# Changing a minibinder against a Pseudomonas phage tail assembly chaperone-like protein

The target was a phage tail assembly chaperone-like domain-containing protein from Pseudomonas.

Target sequence: MSVEMKYYKRPDGIGLPFAFHADGSQDAFILPGLVLMTDAEVQEHIERVTAPQALPADSERQWRDAELAALIWLRDRHRDQLEIGVATTLTAEQFSELLVFMQALRDWPQSEAFPDSAQRPVAPPWIADQSQ

Starting binder sequence: SYLLELLKRRAKRMAREEFGFDAELEFDPERQLINVRLTDLEDPDGDPASGSFLAAKGTLDMVEAEEALIDIYEHANSERRKAAARAAQ

Backbone model:
Amino acid sequence: MSVEMKYYKRPDGIGLPFAFHADGSQDAFILPGLVLMTDAEVQEHIERVTAPQALPADSERQWRDAELAALIWLRDRHRDQLEIGVATTLTAEQFSELLVFMQALRDWPQSEAFPDSAQRPVAPPWIADQSQ
Amino acid sequence: SYLLELLKRRAKRMAREEFGFDAELEFDPERQLINVRLTDLEDPDGDPASGSFLAAKGTLDMVEAEEALIDIYEHANSERRKAAARAAQ
Repeated sequence: MSVEMKYYKRPDGIGLPFAFHADGSQDAFILPGLVLMTDAEVQEHIERVTAPQALPADSERQWRDAELAALIWLRDRHRDQLEIGVATTLTAEQFSELLVFMQALRDWPQSEAFPDSAQRPVAPPWIADQSQ
Repeated sequence: SYLLELLKRRAKRMAREEFGFDAELEFDPERQLINVRLTDLEDPDGDPASGSFLAAKGTLDMVEAEEALIDIYEHANSERRKAAARAAQ
């Protein structure tokens, strides 16, 4: 029923594998320099991406760390803009909301609701509109 | 699926603003793939480009997913630039 897939990885093996139809119909889209994966390599990656969640507390700490890491550039940009005296991309209110959210993320493991993922700190809506 | 919806929004914005593509992302749960379809905003009737990468809905790593998207976008853009250069000769 399903179309058979072939999988390619970056030469260094870092990052997510790419997938294409085994019949070659998608070969024009294969990025130059990718390496065809063996069946064992494919199975290892599938197991990684489908693995059951770690213990809730470990999973919530990983989520928190990733969220903080994704926000640092916004904080740094605003502070740099202030330092050199140019107009800031974020408003002062947006920057305050960013800092409050980042602090809520740092405090998440100490929250009474931790590690319930349904009770995570909620990002300001405008953050999703930002791109590096 | 909060992360998947966030990824879709960021993916569409990056494609449009940095590359001039309209990106449509679809999650294939049977294969655990994110399928990406790219339409050139300056040539919407042209053949779309595509790419796919392994990603599970419940364990989506935003950094790895965005890096895969950038690779797909850069390749599609490189091919578009080559085609434009050939047409100009």

All structures and outcomes described here were computed, and none was measured in an experiment.

## 1. L to K at position 33, L to W at position 54

Computationally, the binder carrying L to K at position 33 and L to W at position 54 bound far less favorably than its parent, the starting design. Both leucines lay in strands: L33 touched target A19, while L54 touched target Y7, P17 and H45. The mutant could not be placed reliably. A buried charge, excess bulk or both may have been responsible.

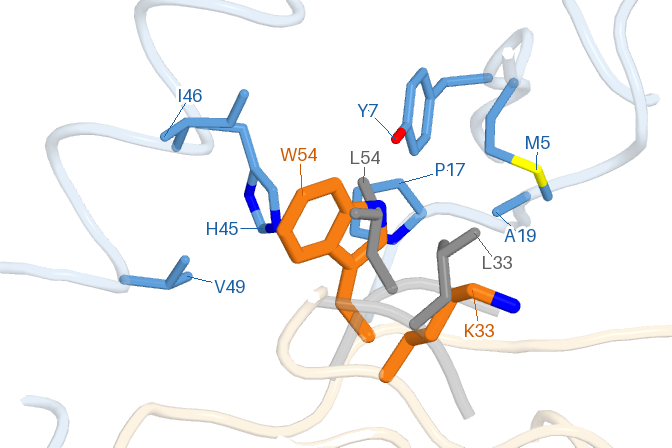
L to K at 33 and L to W at 54 (old side chains gray, new orange), with target M5, Y7, P17, A19 and H45 (blue). In every panel, a dashed line is a polar contact in that particular model; a bond that most other predictions lack is treated as absent in the text.

## 2. E to R at position 79

Basically, E to R at position 79 left predicted binding about where it was. In the binder's second helix, E79 had no lasting target contact, whereas R79 lay against target A28 and F29 and hydrogen-bonded to the A28 backbone. Binder S50 lost its contact with F29, possibly offsetting this. The parent was retained.

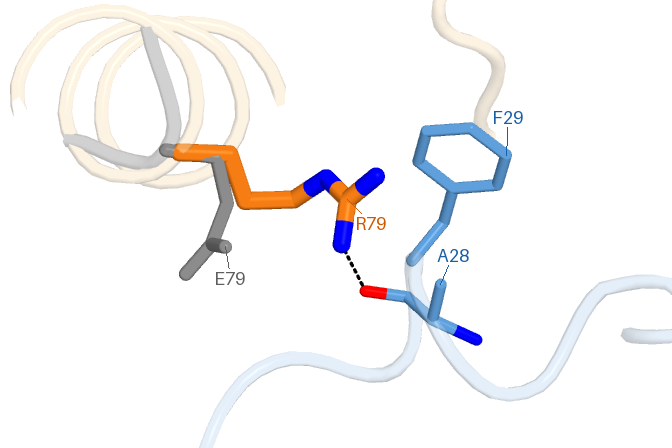
E to R at 79 with target A28 and F29, the parent overlaid on the mutant's pose.

## 3. L to M at position 54

Against the target, L to M at position 54 made for an essentially unchanged binder in the predictions. Methionine preserved leucine's contacts, including the backbone hydrogen bond to target P17, and also reached target I46. The site apparently tolerated a flexible hydrophobic replacement, but the change was not kept.

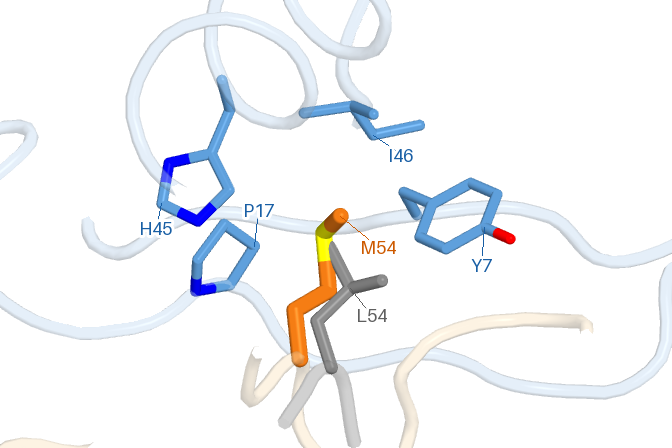
L to M at 54 with target Y7, P17, H45 and I46.

## 4. Changes at positions 18, 31, 32 and 75

This mutant combined E to D at position 18, R to Q at 31, Q to R at 32 and H to F at 75, and was predicted to bind far more loosely than the parent. Binder R31 had contacted target V3 and M5, binder Q32 target T50, and binder H75 target F29, L31 and P32. With no dependable structure, the loss could not be traced to one change.

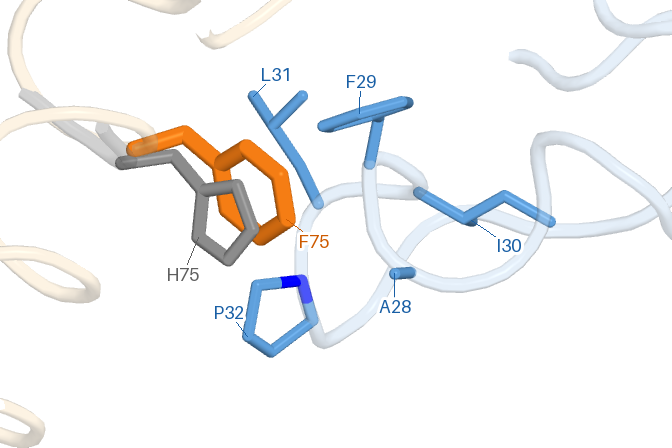
H to F at 75, overlaid on the parent's pose, with target A28 through P32.

## 5. R to Y at position 31

In the calculations, the binder carrying R to Y at position 31 bound much less favorably than the parent. The loop arginine had hydrogen-bonded to the backbone of target V3 and rested on M5. No reliable complex emerged with tyrosine, whose rigid ring may have been a poor substitute for a flexible, charged chain.

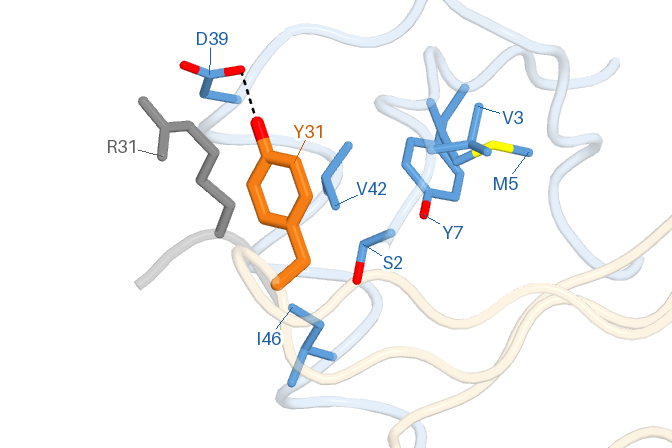
R to Y at 31 with target S2, V3, M5 and Y7.

## 6. R to E at position 10, A to S at position 68

Together, R to E at position 10 and A to S at position 68 pushed predicted binding downward. Binder position 10, previously without a steady partner, formed a salt bridge with target R75 but approached the negative D76. Binder S68 touched target F18, as alanine had. Either charge repulsion or a hydroxyl against a nonpolar ring could have explained the decline.

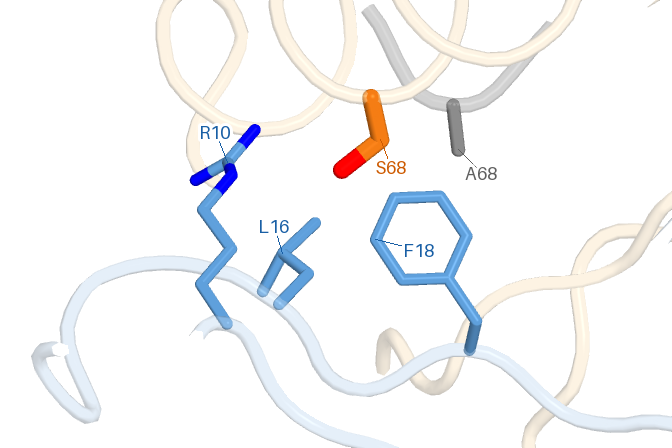
A to S at 68 with target R10, L16 and F18.

## 7. E to W at position 18

E to W at position 18 made for a far worse predicted binder. E18, in the binder's first helix, had no persistent target contact, and the mutant's placement was uncertain. The contacts did not explain this result.

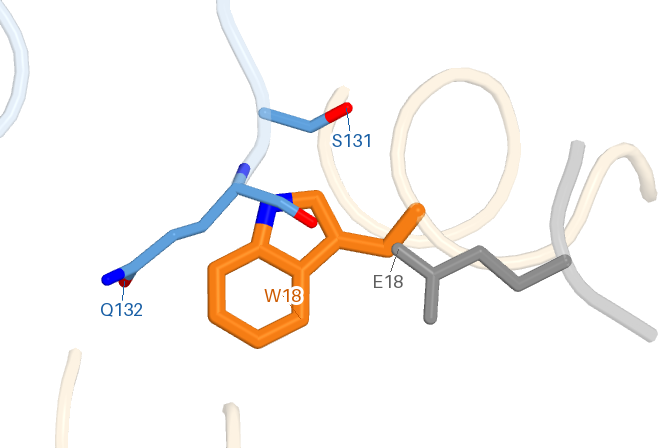
E to W at 18, overlaid on the parent's pose, with target S131 and Q132.

## 8. R to F at position 9, R to M at position 13

Next came R to F at position 9 with R to M at position 13, and the resulting binder was expected to hold about as tightly as the parent. Neither first-helix position steadily engaged the target before or after, probably explaining the indifference. The parent stayed.

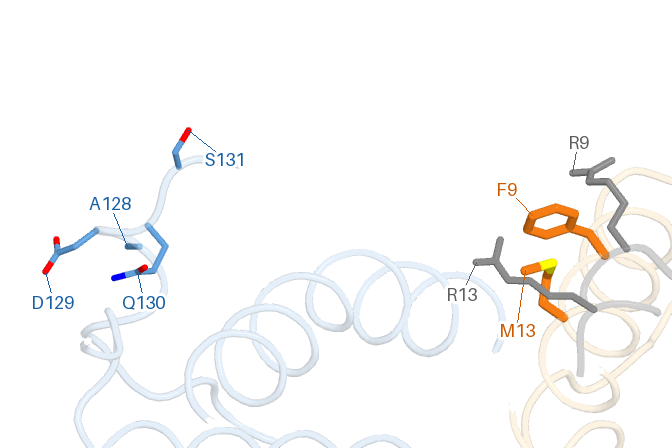
R to F at 9 and R to M at 13 with target A128 through S131.

## 9. D to K at position 71

Computationally, the binder carrying D to K at position 71 bound unfavorably compared with the parent. D71, in the binder's second helix, had formed a salt bridge with target R10 and touched L31. Lysine added packing against target R10 and F18 but put two positive charges together. Trading attraction for repulsion likely outweighed the extra contact.

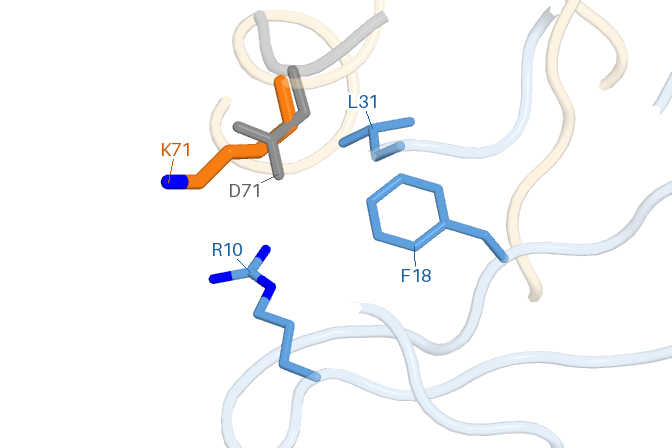
D to K at 71 with target R10, F18 and L31.

## 10. G to A at position 51

Basically, G to A at position 51 pushed modelled binding upward. Glycine, in the binder's third strand, had no steady target contact, while alanine met target F20. Binder L33 also reached target M5, and binder S50 exchanged its contact with target F29 for a hydrogen bond to Q26. The methyl group may have filled a gap and steadied the strand. This mutant became the parent.

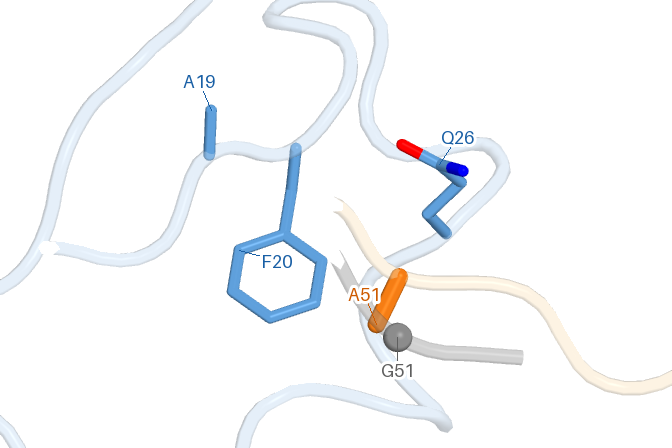
G to A at 51 with target A19, F20 and Q26.

## 11. A to K at position 56

Against the target, A to K at position 56 made for a worse predicted binder than the new parent. Both residues in this binder loop touched target V49, so the contacts gave no clear explanation. Perhaps a long, charged chain suited that nonpolar neighbor less well.

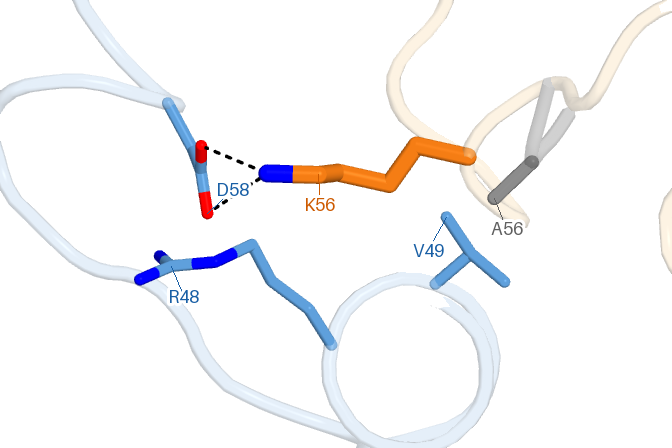
A to K at 56 with target R48, V49 and D58, the parent overlaid on the mutant's pose.

## 12. L to D at position 3, L to G at position 33

Here the changes were L to D at position 3 and L to G at position 33, and computed binding was far looser than the parent's. Binder L33 had rested on target M5 and A19, while binder L3 had no regular partner. The mutant gave no trustworthy complex. Glycine may have removed needed packing, though aspartate could also have disturbed the first helix.

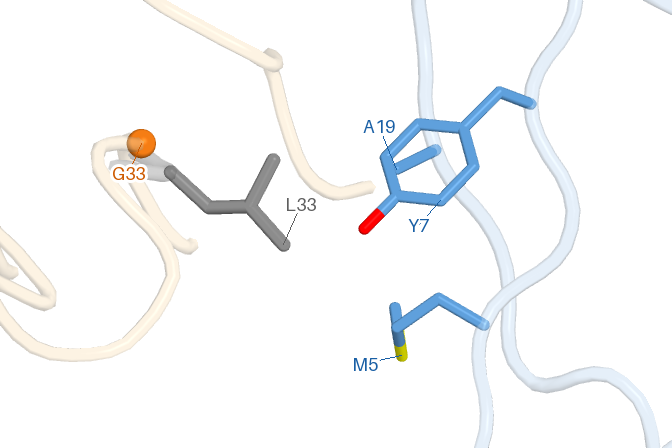
L to G at 33, overlaid on the parent's pose, with target M5, Y7 and A19.

## 13. Changes at positions 45, 49, 54 and 61

As modelled, the binder carrying D to G at position 45, A to G at 49, L to V at 54 and D to P at 61 bound more favorably than the parent. Binder V54 preserved leucine's contacts, and P61 gave a binder loop a new contact with target L16. Position 45 remained unengaged, while position 49 now only grazed target F29. Proline's nonpolar packing was a plausible contributor, but no change was tested alone. All four were carried forward.

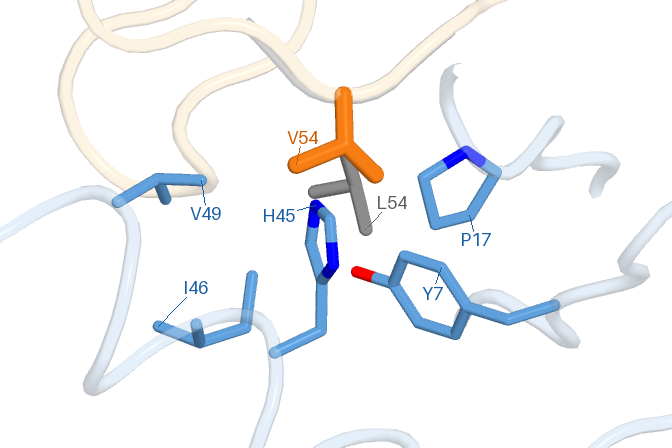
L to V at 54 with target Y7, P17 and H45, the parent overlaid on the mutant's pose.

## 14. S to Y at position 52

S to Y at position 52 drove predicted binding down. The binder's serine had touched target A19 and shared a backbone hydrogen bond with it, pairing two strands. Tyrosine kept these and added contacts with target M5 and H21, including a hydrogen bond to H21. The ring may nevertheless have crowded the paired strands.

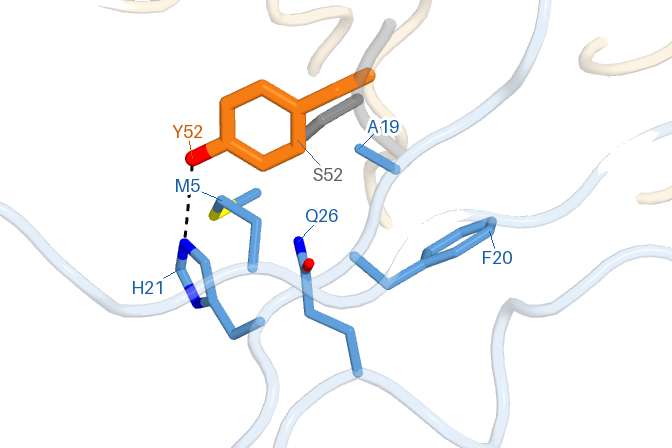
S to Y at 52 with target M5, A19 and H21.

## 15. S to F at position 52

Against the target, S to F at position 52 made for a far worse binder in the predictions. Phenylalanine retained serine's interactions with target A19 and reached M5 and Q26. Elsewhere, binder K57 replaced Q32 against target T50, and binder A56 lost target V49. Bulk again seemed unwelcome, and tyrosine's hydrogen bond might have softened its own penalty.

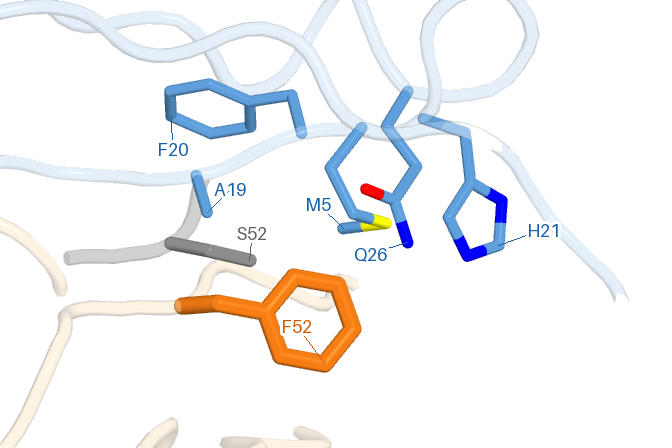
S to F at 52 with target M5, A19 and Q26.

## 16. R to W at position 31

The change under evaluation was R to W at position 31, and the mutant was expected to bind more loosely than the parent. Tryptophan kept the hydrogen bond to target V3 and the packing against V3 and M5, adding E4. The contacts alone did not explain the loss, though arginine's charge or flexibility may have mattered.

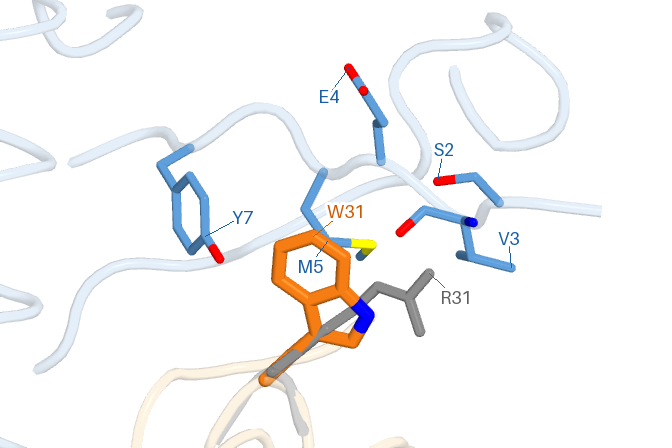
R to W at 31 with target V3, E4 and M5.

## 17. Q to P at position 32, E to R at position 79

Computationally, the binder carrying Q to P at position 32 and E to R at position 79 bound favorably compared with the parent. Binder P32 kept glutamine's contact with target T50 and added I46, while binder E30 gained a hydrogen bond to target S2. Binder R79 again engaged target A28 and F29. Its earlier neutrality pointed toward proline, but that was in a different parent, so the credit remained uncertain. Both changes were kept.

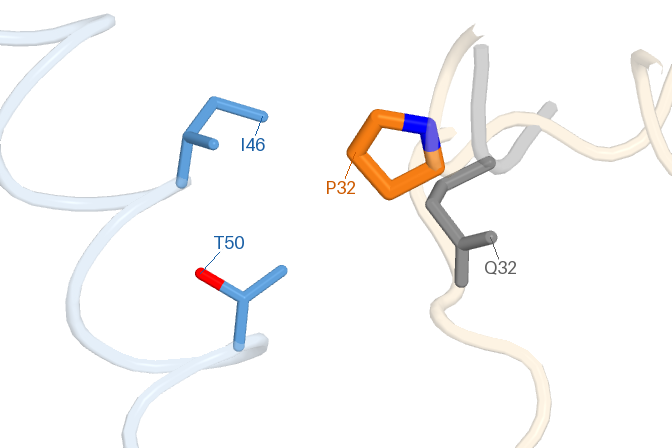
Q to P at 32 with target I46 and T50.

## The resulting design and what the target wanted

Mutant 17 was the best overall, with far better predicted binding than the starting design. It combined its own changes with those of mutants 10 and 13.

Final binder sequence: SYLLELLKRRAKRMAREEFGFDAELEFDPERPLINVRLTDLEDPGGDPGSASFVAAKGTLPMVEAEEALIDIYEHANSRRRKAAARAAQ

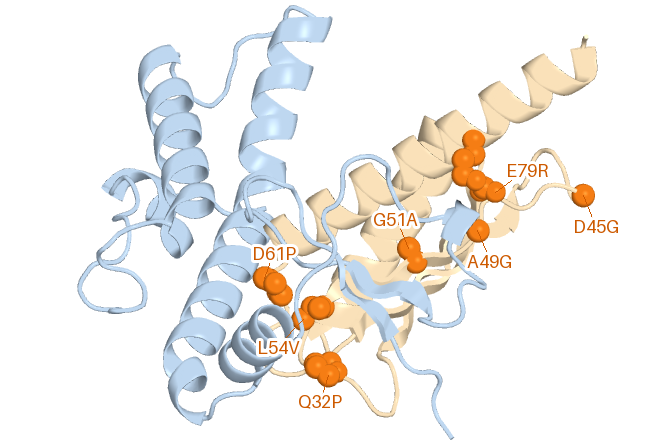
The whole final complex, with the target pale blue, the binder pale orange and side chains that differ from the start as orange spheres.

The predictions favored a binder strand paired with the target backbone at A19 and P17. That strand did best with alanine at 51 against target F20, a small residue at 52, and a moderately sized hydrophobic residue at 54. Around it, the favored binder kept R31 at target V3, hydrophobic L33 on target M5 and A19, small A56 beside target V49, and acidic D71 opposite target R10. Binder F53, A68 and I72 covered target F18 with nonpolar surface. Prolines at 32 and 61 and arginine at 79 were favored only within combinations.

The predictions disfavored aromatic rings at binder positions 31 and 52, lysine at 56 and 71, tryptophan at 18, and both combinations that removed L33. Overall, they favored compact nonpolar packing and complementary charge over larger side chains that merely touched more of the target.